# Side-chain recognition between a nanobody and a DUF2019 protein

A tryptophan sits in a loop near the C-terminus of the DUF2019 domain-containing protein from Aurantimonas sp. CSK15Z-1, close to a lysine and an arginine. This loop and the neighbouring helices formed the site addressed by a 113-residue nanobody. All structures and binding outcomes described here were computed, and none was measured.

Target sequence: MTTQPLISLTLQELVAEFVEVSLQQERAERLLEQSKINRAVRRRFEIRDELKCRDGDQRRMLRDLYDHPSSQVQLNAASSTLFHFPEEARQKIEYLSRWEVGLVALEARTLLSALDKRGWVPT

Starting nanobody: EVQLVESGGGVVQPGGSLRLSCVASRITSNNGANAWYRQTPGNQRDWLATIFGDGSTEYADSVKGRFTVSRDNAKNTVYLQMNSLRPEDTALYYCRDPALGYWGQGTLVTVSS

This is the structural model for those sequences.
């Protein structure tokens, strides 16, 4: 979406861009547009990494998105904050795995299995 | 740029075998997992198998005993060995890195008599 360097964005702008690319991912997955899916996901990780580099590790601001109307935004936010809020983020992922349908639910279940099998340790 | 490239799809007869490959451009296994999915026309993507960072595996019931996932970390490649293929296994097969959220472009497997 934006072409501005991420370092030039405010924290609020980074969170807004995180939401925007998550919604782009959601739409692209529904339309099976693989290159757009991967572009949105790559951009989301760039935003996450920029937030991590900001003073005090500002990924914790994504916790405010646990109640966003989009389940894709919720999943992306919870998975990005497991280091900061291991119990609360996991509870959100469990909720998505149980009560959502489709790809978000499948992804939530996969993430829980990755955590439980010690193949994924959030940092 | 991270890329996931699936290969090995094709046309096989029922009872046949294929080995799919997924090559990632990023280096080494991480603490995450690598997974295989498939999509049949008109349906959502179905999870098939996951290999985790510790080498353990999980399988969907529909493919357990017929499909085997493995990984060669030196080649950054994940494999799906598919045996005893059935017409209902006809699908576009995708690999995914759940820690990154990337999907490959898919490789088509057609099982027809």
């Amino acid at each position: 979406m934006t072409t501005q360097p991420l370092i030039s964005l405010t924290l609020q702008e980074l969170v807004a861009e995180f939401v925007e690319v998550s919604l782009q991912q959601e739409r692209a997955e529904r339309l099976l547009e693989q290159s757009k899916i991967n572009r949105a996901v790559r951009r989301r990780f760039e935003i996450r990494d920029e937030l991590k580099c900001r003073d005090g590790d500002q990924r914790r601001m994504l916790r405010d998105l646990y109640d966003h109307p989009s389940s894709q935004v919720q999943l992306n936010a919870a998975s990005s904050t497991l280091f900061h809020f291991p119990e609360e983020a996991r509870q959100k992922i469990e909720y998505l795995s149980r009560w959502e349908v489709g790809l978000v639910a499948l992804e939530a279940r996969t993430l829980l299995s990755a955590l439980d099998k010690r193949g994924w340790v959030p940092t | 740029e991270v890329q996931l490239v699936e290969s090995g799809g094709g046309v096989v007869q029922p009872g046949g075998s294929l080995r799919l490959s997924c090559v990632a451009s990023r280096i080494t296994s991480n603490n995450g997992a690598n997974a295989w999915y498939r999509q049949t026309p008109g349906n959502q993507r179905d999870w098939l198998a996951t290999i985790f960072g510790d080498g353990s595996t999980e399988y969907a019931d529909s493919v357990k005993g017929r499909f085997t996932v493995s990984r060669d970390n030196a080649k950054n490649t994940v494999y799906l060995q598919m045996n005893s293929l059935r017409p209902e296994d006809t699908a576009l097969y995708y690999c995914r890195d759940p820690a990154l959220g990337y999907w490959g472009q898919g490789t088509l497997v057609t099982v027809s008599s």

Numbering runs sequentially along each chain, without an antibody scheme. Initially, the nanobody's CDR1 met the target's loop tryptophan, Trp120, while CDR2 lay against Ser113, Ala114 and Lys117. CDR3 reached the target's helical residues Asn38, Arg42, Phe45, Glu107 and Thr110. Each variant was built on, and compared with, the best design up to that point, called the working design.

## 1. p.Ala33Val

When introduced into the nanobody, p.Ala33Val improved predicted binding. Ala33, in CDR1, had made no steady contact with the target, whereas valine packed against target Ala114. Its extra methyl groups probably bridged a small gap to this nonpolar surface. Nanobody Asn30 also gained a hydrogen bond to target Trp120. The replacement was kept.

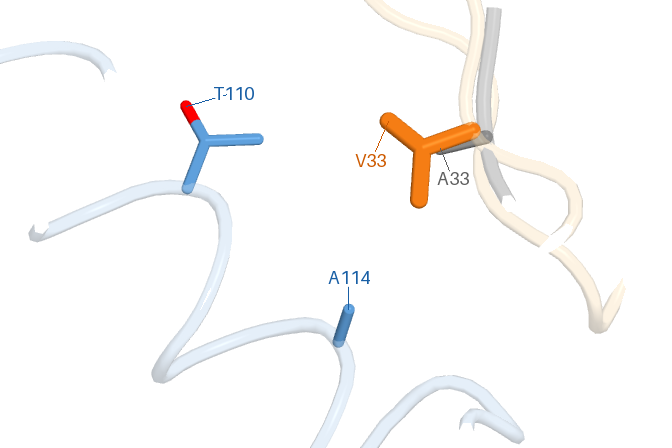
The p.Ala33Val replacement near target Thr110 and Ala114, with the old side chain gray, the new one orange and target residues blue. Only one of the repeated predictions is pictured each time, with dashes for its possible hydrogen bonds; the description keeps to bonds found in a majority of the models.

## 2. p.Gly53Trp + p.Leu100Gln

In the p.Gly53Trp + p.Leu100Gln variant, modelled recognition was better than in the working design. Gly53, in CDR2, had only grazed target Arg118. Tryptophan spread across target Ala114, Lys117 and Trp120 and hydrogen-bonded to the Arg118 backbone, as suits a broad ring bearing an NH donor. In CDR3, Gln100 packed on target Phe45 as leucine had.

Elsewhere, nanobody Ser56 gained a hydrogen bond to target Lys117 and nanobody Gln39 met target Leu32, while the Asn30 bond disappeared. Tryptophan seemed the likelier contributor, although the replacements were not separated. Both were carried forward.

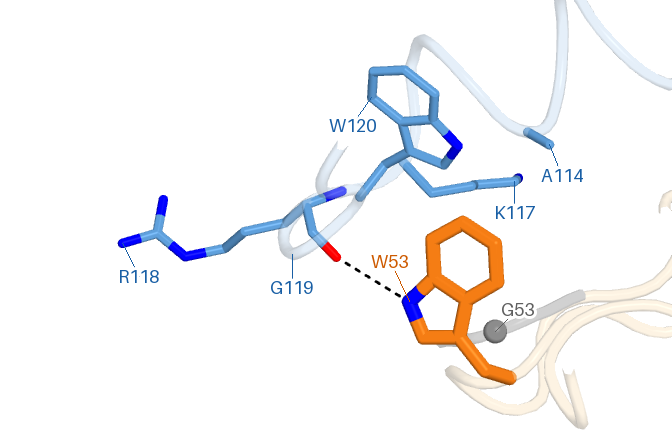
The p.Gly53Trp replacement beside target Ala114, Lys117, Arg118 and Trp120.

## 3. p.Trp53Asp + p.Gly101Ile

With p.Trp53Asp + p.Gly101Ile applied, predicted binding fell sharply, and the nanobody could not be placed with confidence. Aspartate removed the ring that had covered target Ala114, Lys117 and Trp120. Isoleucine added branched bulk in CDR3, where glycine had skimmed target Ile37, Asn38 and Val41. Either could have been responsible, and both were dropped.

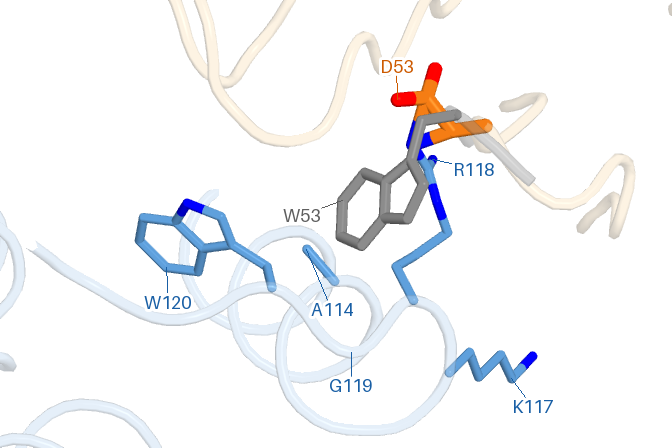
The p.Trp53Asp replacement with target Ala114, Lys117, Arg118 and Trp120.

## 4. p.Ser56Pro

On its own, p.Ser56Pro severely impaired predicted binding and left no reliable model of the complex. Proline lacks the hydroxyl with which this CDR2 serine could hydrogen-bond to target Lys117. It also restricts the backbone, so the damage may have extended to the shape of the loop. Serine was retained.

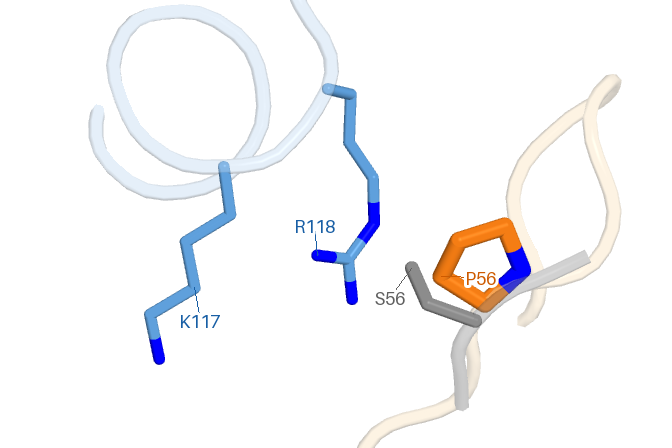
The p.Ser56Pro replacement near target Lys117 and Arg118.

## 5. p.Phe52Ser

In the p.Phe52Ser variant, computed recognition was far poorer than in the working design, and the binding orientation became uncertain. The CDR2 phenylalanine had rested on target Ser113, Ala114 and Lys117. A small polar side chain presumably could not cover that stretch, which suggested that the ring was a main support of the interface. Phenylalanine stayed.

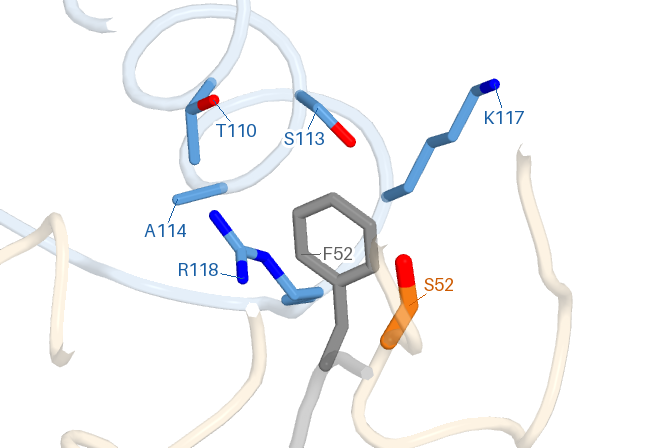
The p.Phe52Ser replacement opposite target Thr110, Ser113, Ala114 and Lys117.

## 6. p.Phe52Tyr + p.Trp53Ala

When p.Phe52Tyr + p.Trp53Ala was applied, predicted binding went down. Tyrosine preserved the packing on target Ser113 and Ala114, and touched Thr110 and Arg118 in place of Lys117. Alanine merely brushed target Arg118 and Gly119, giving up tryptophan's packing and hydrogen bond. That lost surface offered a plausible explanation, but tyrosine's own effect remained unknown. Neither replacement was kept.

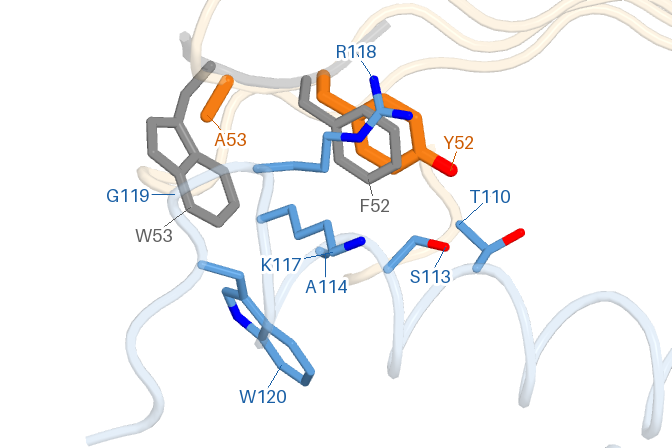
The p.Phe52Tyr + p.Trp53Ala pair along target Thr110, Ser113, Ala114 and the loop from Lys117 to Trp120.

## 7. p.Phe52Leu + p.Gln100Tyr

Introduced together, p.Phe52Leu + p.Gln100Tyr greatly impaired modelled binding. Of the target residues that phenylalanine had covered, leucine held only Lys117. The adjacent nanobody Trp53 also lost its contact with target Ala114 and its bond to the Arg118 backbone. In CDR3, tyrosine scarcely reached target Val41 and Phe45, though glutamine had packed on the latter. Leucine may have been a poor substitute for a flat ring, but both positions lost contact, and both replacements were discarded.

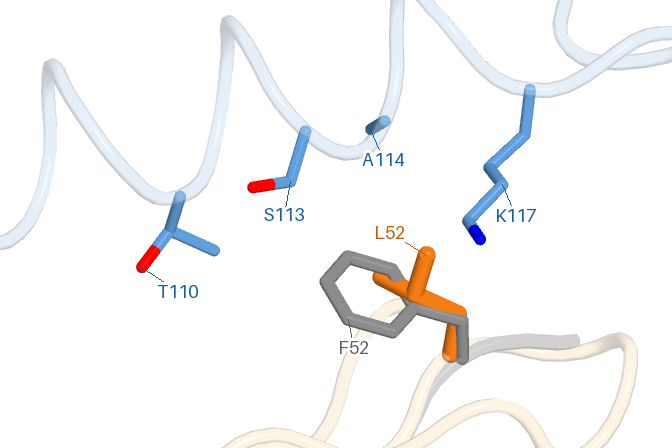
The p.Phe52Leu replacement facing target Thr110, Ser113, Ala114 and Lys117.

## 8. p.Ser56Arg + p.Gly101Ser

In the p.Ser56Arg + p.Gly101Ser variant, predicted recognition was much poorer, with no trustworthy arrangement of the two proteins. Arginine put a long cation where serine had hydrogen-bonded to target Lys117, so charge repulsion was a reasonable suspect. The effect of serine at the lightly engaged position 101 could not be separated from it. The working design stood.

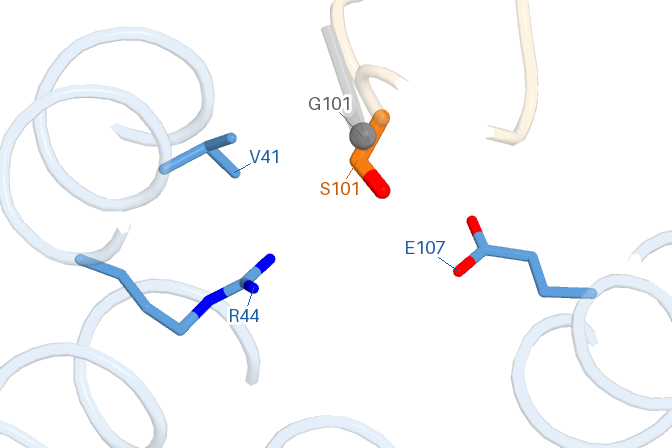
The p.Gly101Ser replacement near target Val41, Arg44 and Glu107.

## 9. p.Phe52Asp + p.Gly101Leu

With p.Phe52Asp + p.Gly101Leu in place, computed binding dropped steeply, and again no dependable complex emerged. Aspartate removed the ring lying on target Ser113, Ala114 and Lys117, a loss that had been costly with serine. That might have sufficed, so little could be concluded about leucine near target Val41. Both were set aside.

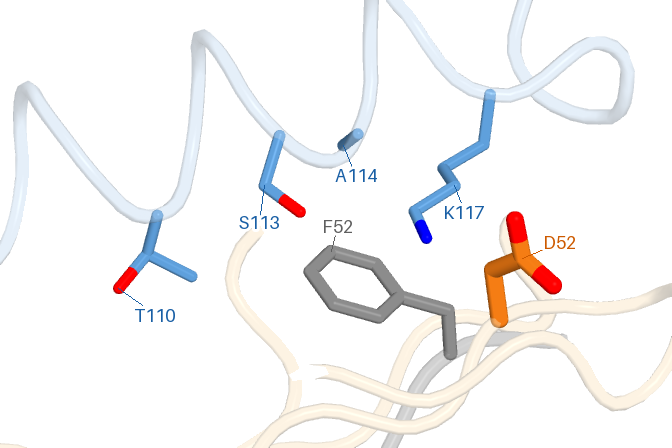
The p.Phe52Asp replacement opposite target Thr110, Ser113, Ala114 and Lys117.

## 10. p.Gly101Gln

Introduced alone, p.Gly101Gln improved predicted binding. Where glycine had made only glancing contact, glutamine packed on target Val41 and hydrogen-bonded to target Gln25, Arg44 and Glu107. Its methylene groups apparently supplied the reach, and its amide, both donor and acceptor, suited partners of mixed charge. The gain came although nanobody Glu1, Tyr94 and Gln100 lost their packing on target Arg42, Gln34 and Phe45, respectively. Gln101 joined the working design.

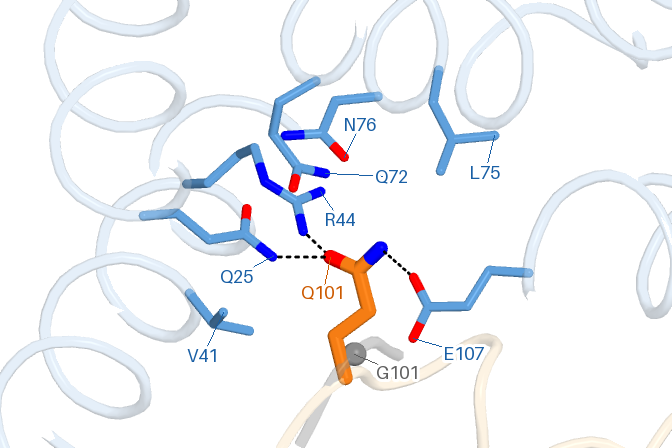
The p.Gly101Gln replacement among target Gln25, Val41, Arg44 and Glu107.

## 11. p.Trp53Pro + p.Gln101Gly

In the p.Trp53Pro + p.Gln101Gly variant, modelled recognition fell far below that of the working design. Proline packed on target Arg118, Gly119 and Trp120 but relinquished Ala114, Lys117 and the backbone hydrogen bond. Glycine erased the bonds to target Gln25, Arg44 and Glu107. Nanobody Trp103 also lost a hydrogen bond to target Glu29, although nanobody Gln100 regained target Phe45. Two separate anchors appeared to have weakened at once, and the pair was rejected.

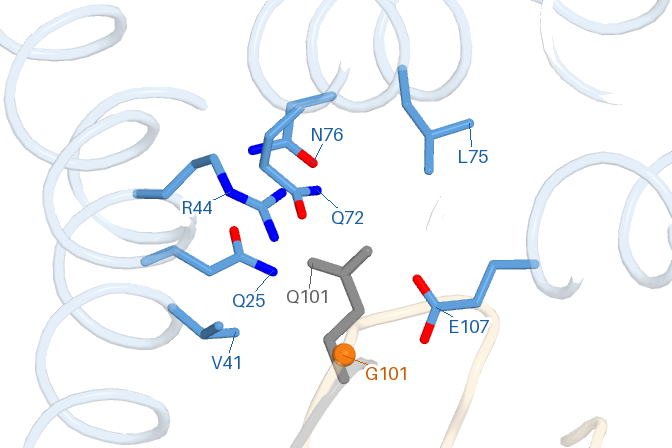
The p.Gln101Gly replacement among target Gln25, Val41, Arg44 and Glu107.

## 12. p.Thr50Arg

When p.Thr50Arg was applied, predicted binding stayed about level. The CDR2 threonine had hardly touched target Thr110, whereas the longer arginine packed against it and formed a hydrogen bond. Nanobody Phe52 meanwhile lost its own contact with Thr110, so one interaction may simply have displaced another. Threonine was retained.

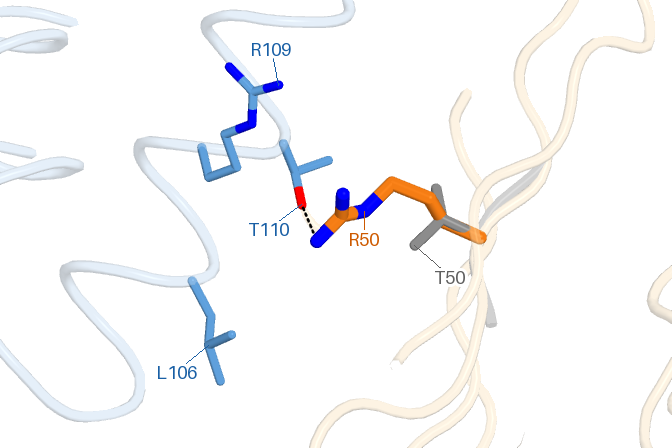
The p.Thr50Arg replacement beside target Leu106, Arg109 and Thr110.

## 13. p.Gln101Arg + p.Tyr102Glu

Together, p.Gln101Arg + p.Tyr102Glu strongly impaired computed binding. Arginine made none of glutamine's hydrogen bonds and only skirted target Val41 and Phase-neighbouring Phe45; its charge may have been unwelcome near target Arg44. Glutamate, next along CDR3, kept tyrosine's packing on target Asn38 and Arg42 and added a salt bridge to Arg42, but lost Val41. Contacts from nanobody Phe52 to target Thr110 and from nanobody Trp103 to target Glu29 also vanished. The new ion pair evidently did not offset the losses, and neither replacement was adopted.

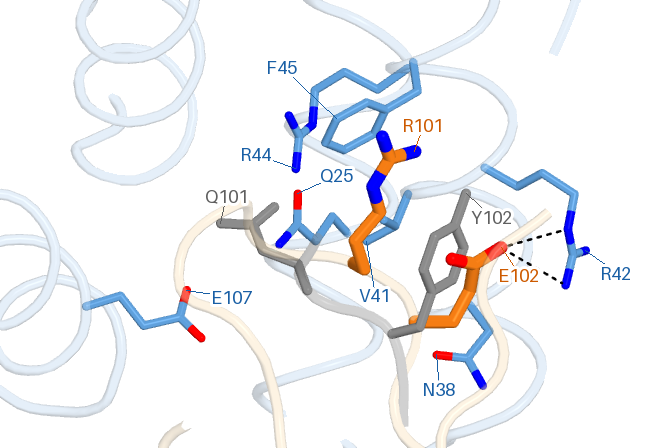
The p.Gln101Arg + p.Tyr102Glu pair with target Gln25, Asn38, Val41, Arg42, Arg44 and Phe45.

## 14. p.Asn31Gln + p.Pro98Ser

In the p.Asn31Gln + p.Pro98Ser variant, predicted recognition improved over the working design. In CDR1, glutamine did what asparagine had done, packing on target Trp120 and hydrogen-bonding to the Val121 backbone. In CDR3, serine gave up proline's packing on target Thr110 and lay just within reach of Glu107. Nanobody Tyr94 recovered its contact with target Gln34. These contacts did not clearly explain the gain or assign it to either replacement. Both were carried forward.

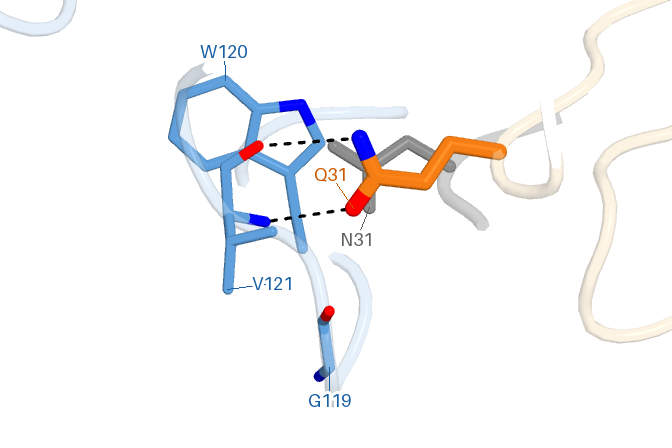
The p.Asn31Gln replacement beside target Gly119, Trp120 and Val121.

## 15. p.Asp54Thr + p.Ser98Leu

With p.Asp54Thr + p.Ser98Leu applied, modelled binding declined sharply. The CDR2 aspartate had packed on target Lys117, a complementary charge, whereas threonine made no lasting contact. Leucine restored packing on target Thr110, and nanobody Gln39 met target Leu32. However, nanobody Gln31 lost both target Trp120 and Val121, and nanobody Trp53 traded target Lys117 for Arg118. Either replacement might have unsettled the hold on the target's loop, and both were dropped.

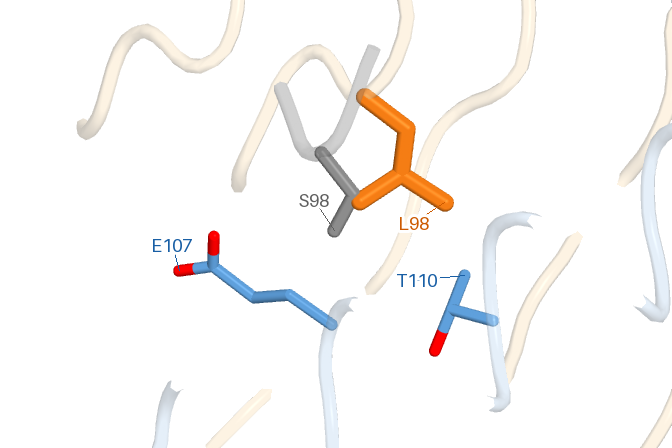
The p.Ser98Leu replacement near target Glu107 and Thr110.

## 16. p.Trp53Val

When introduced by itself, p.Trp53Val impaired predicted binding. Valine still touched target Trp120, and added Gly119 and a hydrogen bond between its own backbone and that of target Arg118, but left Ala114 and Lys117. Nanobody Phe52 and Asp54 also gained contacts with Arg118. Meanwhile, nanobody Phe52 and Ser56 lost target Lys117, and nanobody Gln31 lost target Trp120. The large ring therefore seemed to help hold its neighbours in register. Tryptophan was retained.

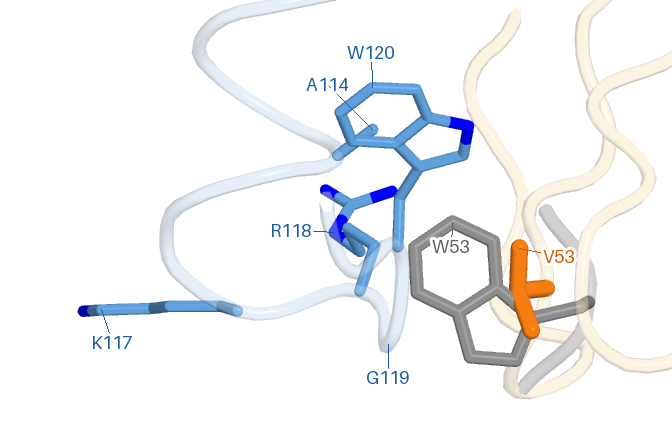
The p.Trp53Val replacement with target Ala114 and the loop from Lys117 to Trp120.

## What the target favors in a binder

The best design was variant 14, carrying p.Asn31Gln + p.Ala33Val + p.Gly53Trp + p.Pro98Ser + p.Leu100Gln + p.Gly101Gln. It was predicted to bind far better than the starting nanobody, through a confidently modelled interface.

Final nanobody: EVQLVESGGGVVQPGGSLRLSCVASRITSNQGVNAWYRQTPGNQRDWLATIFWDGSTEYADSVKGRFTVSRDNAKNTVYLQMNSLRPEDTALYYCRDSAQQYWGQGTLVTVSS

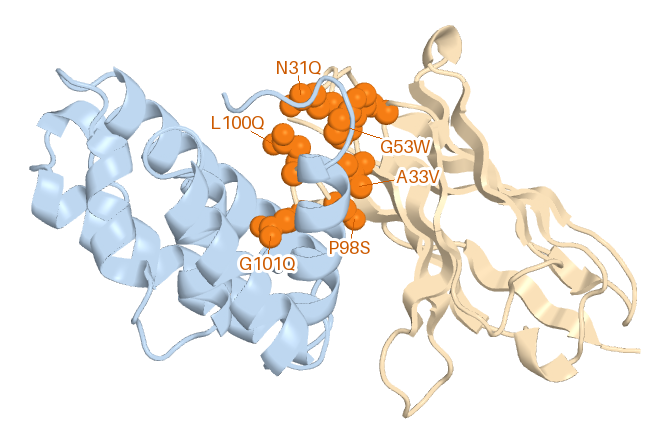
The whole final complex, with the target pale blue, the nanobody pale orange and side chains differing from the start as orange spheres.

Near the target's C-terminus, the predictions favored aromatic rings at nanobody Phe52 and Trp53, which together covered target Thr110, Ser113, Ala114, Lys117 and Trp120. Beside them, nanobody Asp54 and Ser56 gave target Lys117 an acidic neighbour and a small hydrogen-bonding partner, while nanobody Gln31 engaged target Trp120 and Val121. Valine was preferred to alanine at position 33, although its contact with the target did not persist in the final model.

Against the helices, the predictions favored a long, neutral amide at nanobody position 101, reaching past target Val41 to Gln25 and Arg44. Nanobody Arg96 formed salt bridges with target Glu29 and Glu107, and the rings of nanobody Tyr102 and Trp103 lay along the target helix from Gln34 to Arg42, though none of these three was varied alone.

The clearest things to avoid were a small side chain at position 52 or 53 and proline at 56. Arginine at 56 or 101, each near a positive target residue, was also suspect, but appeared only in paired replacements. A new hydrogen bond or salt bridge brought no predicted benefit in several variants where established contacts gave way.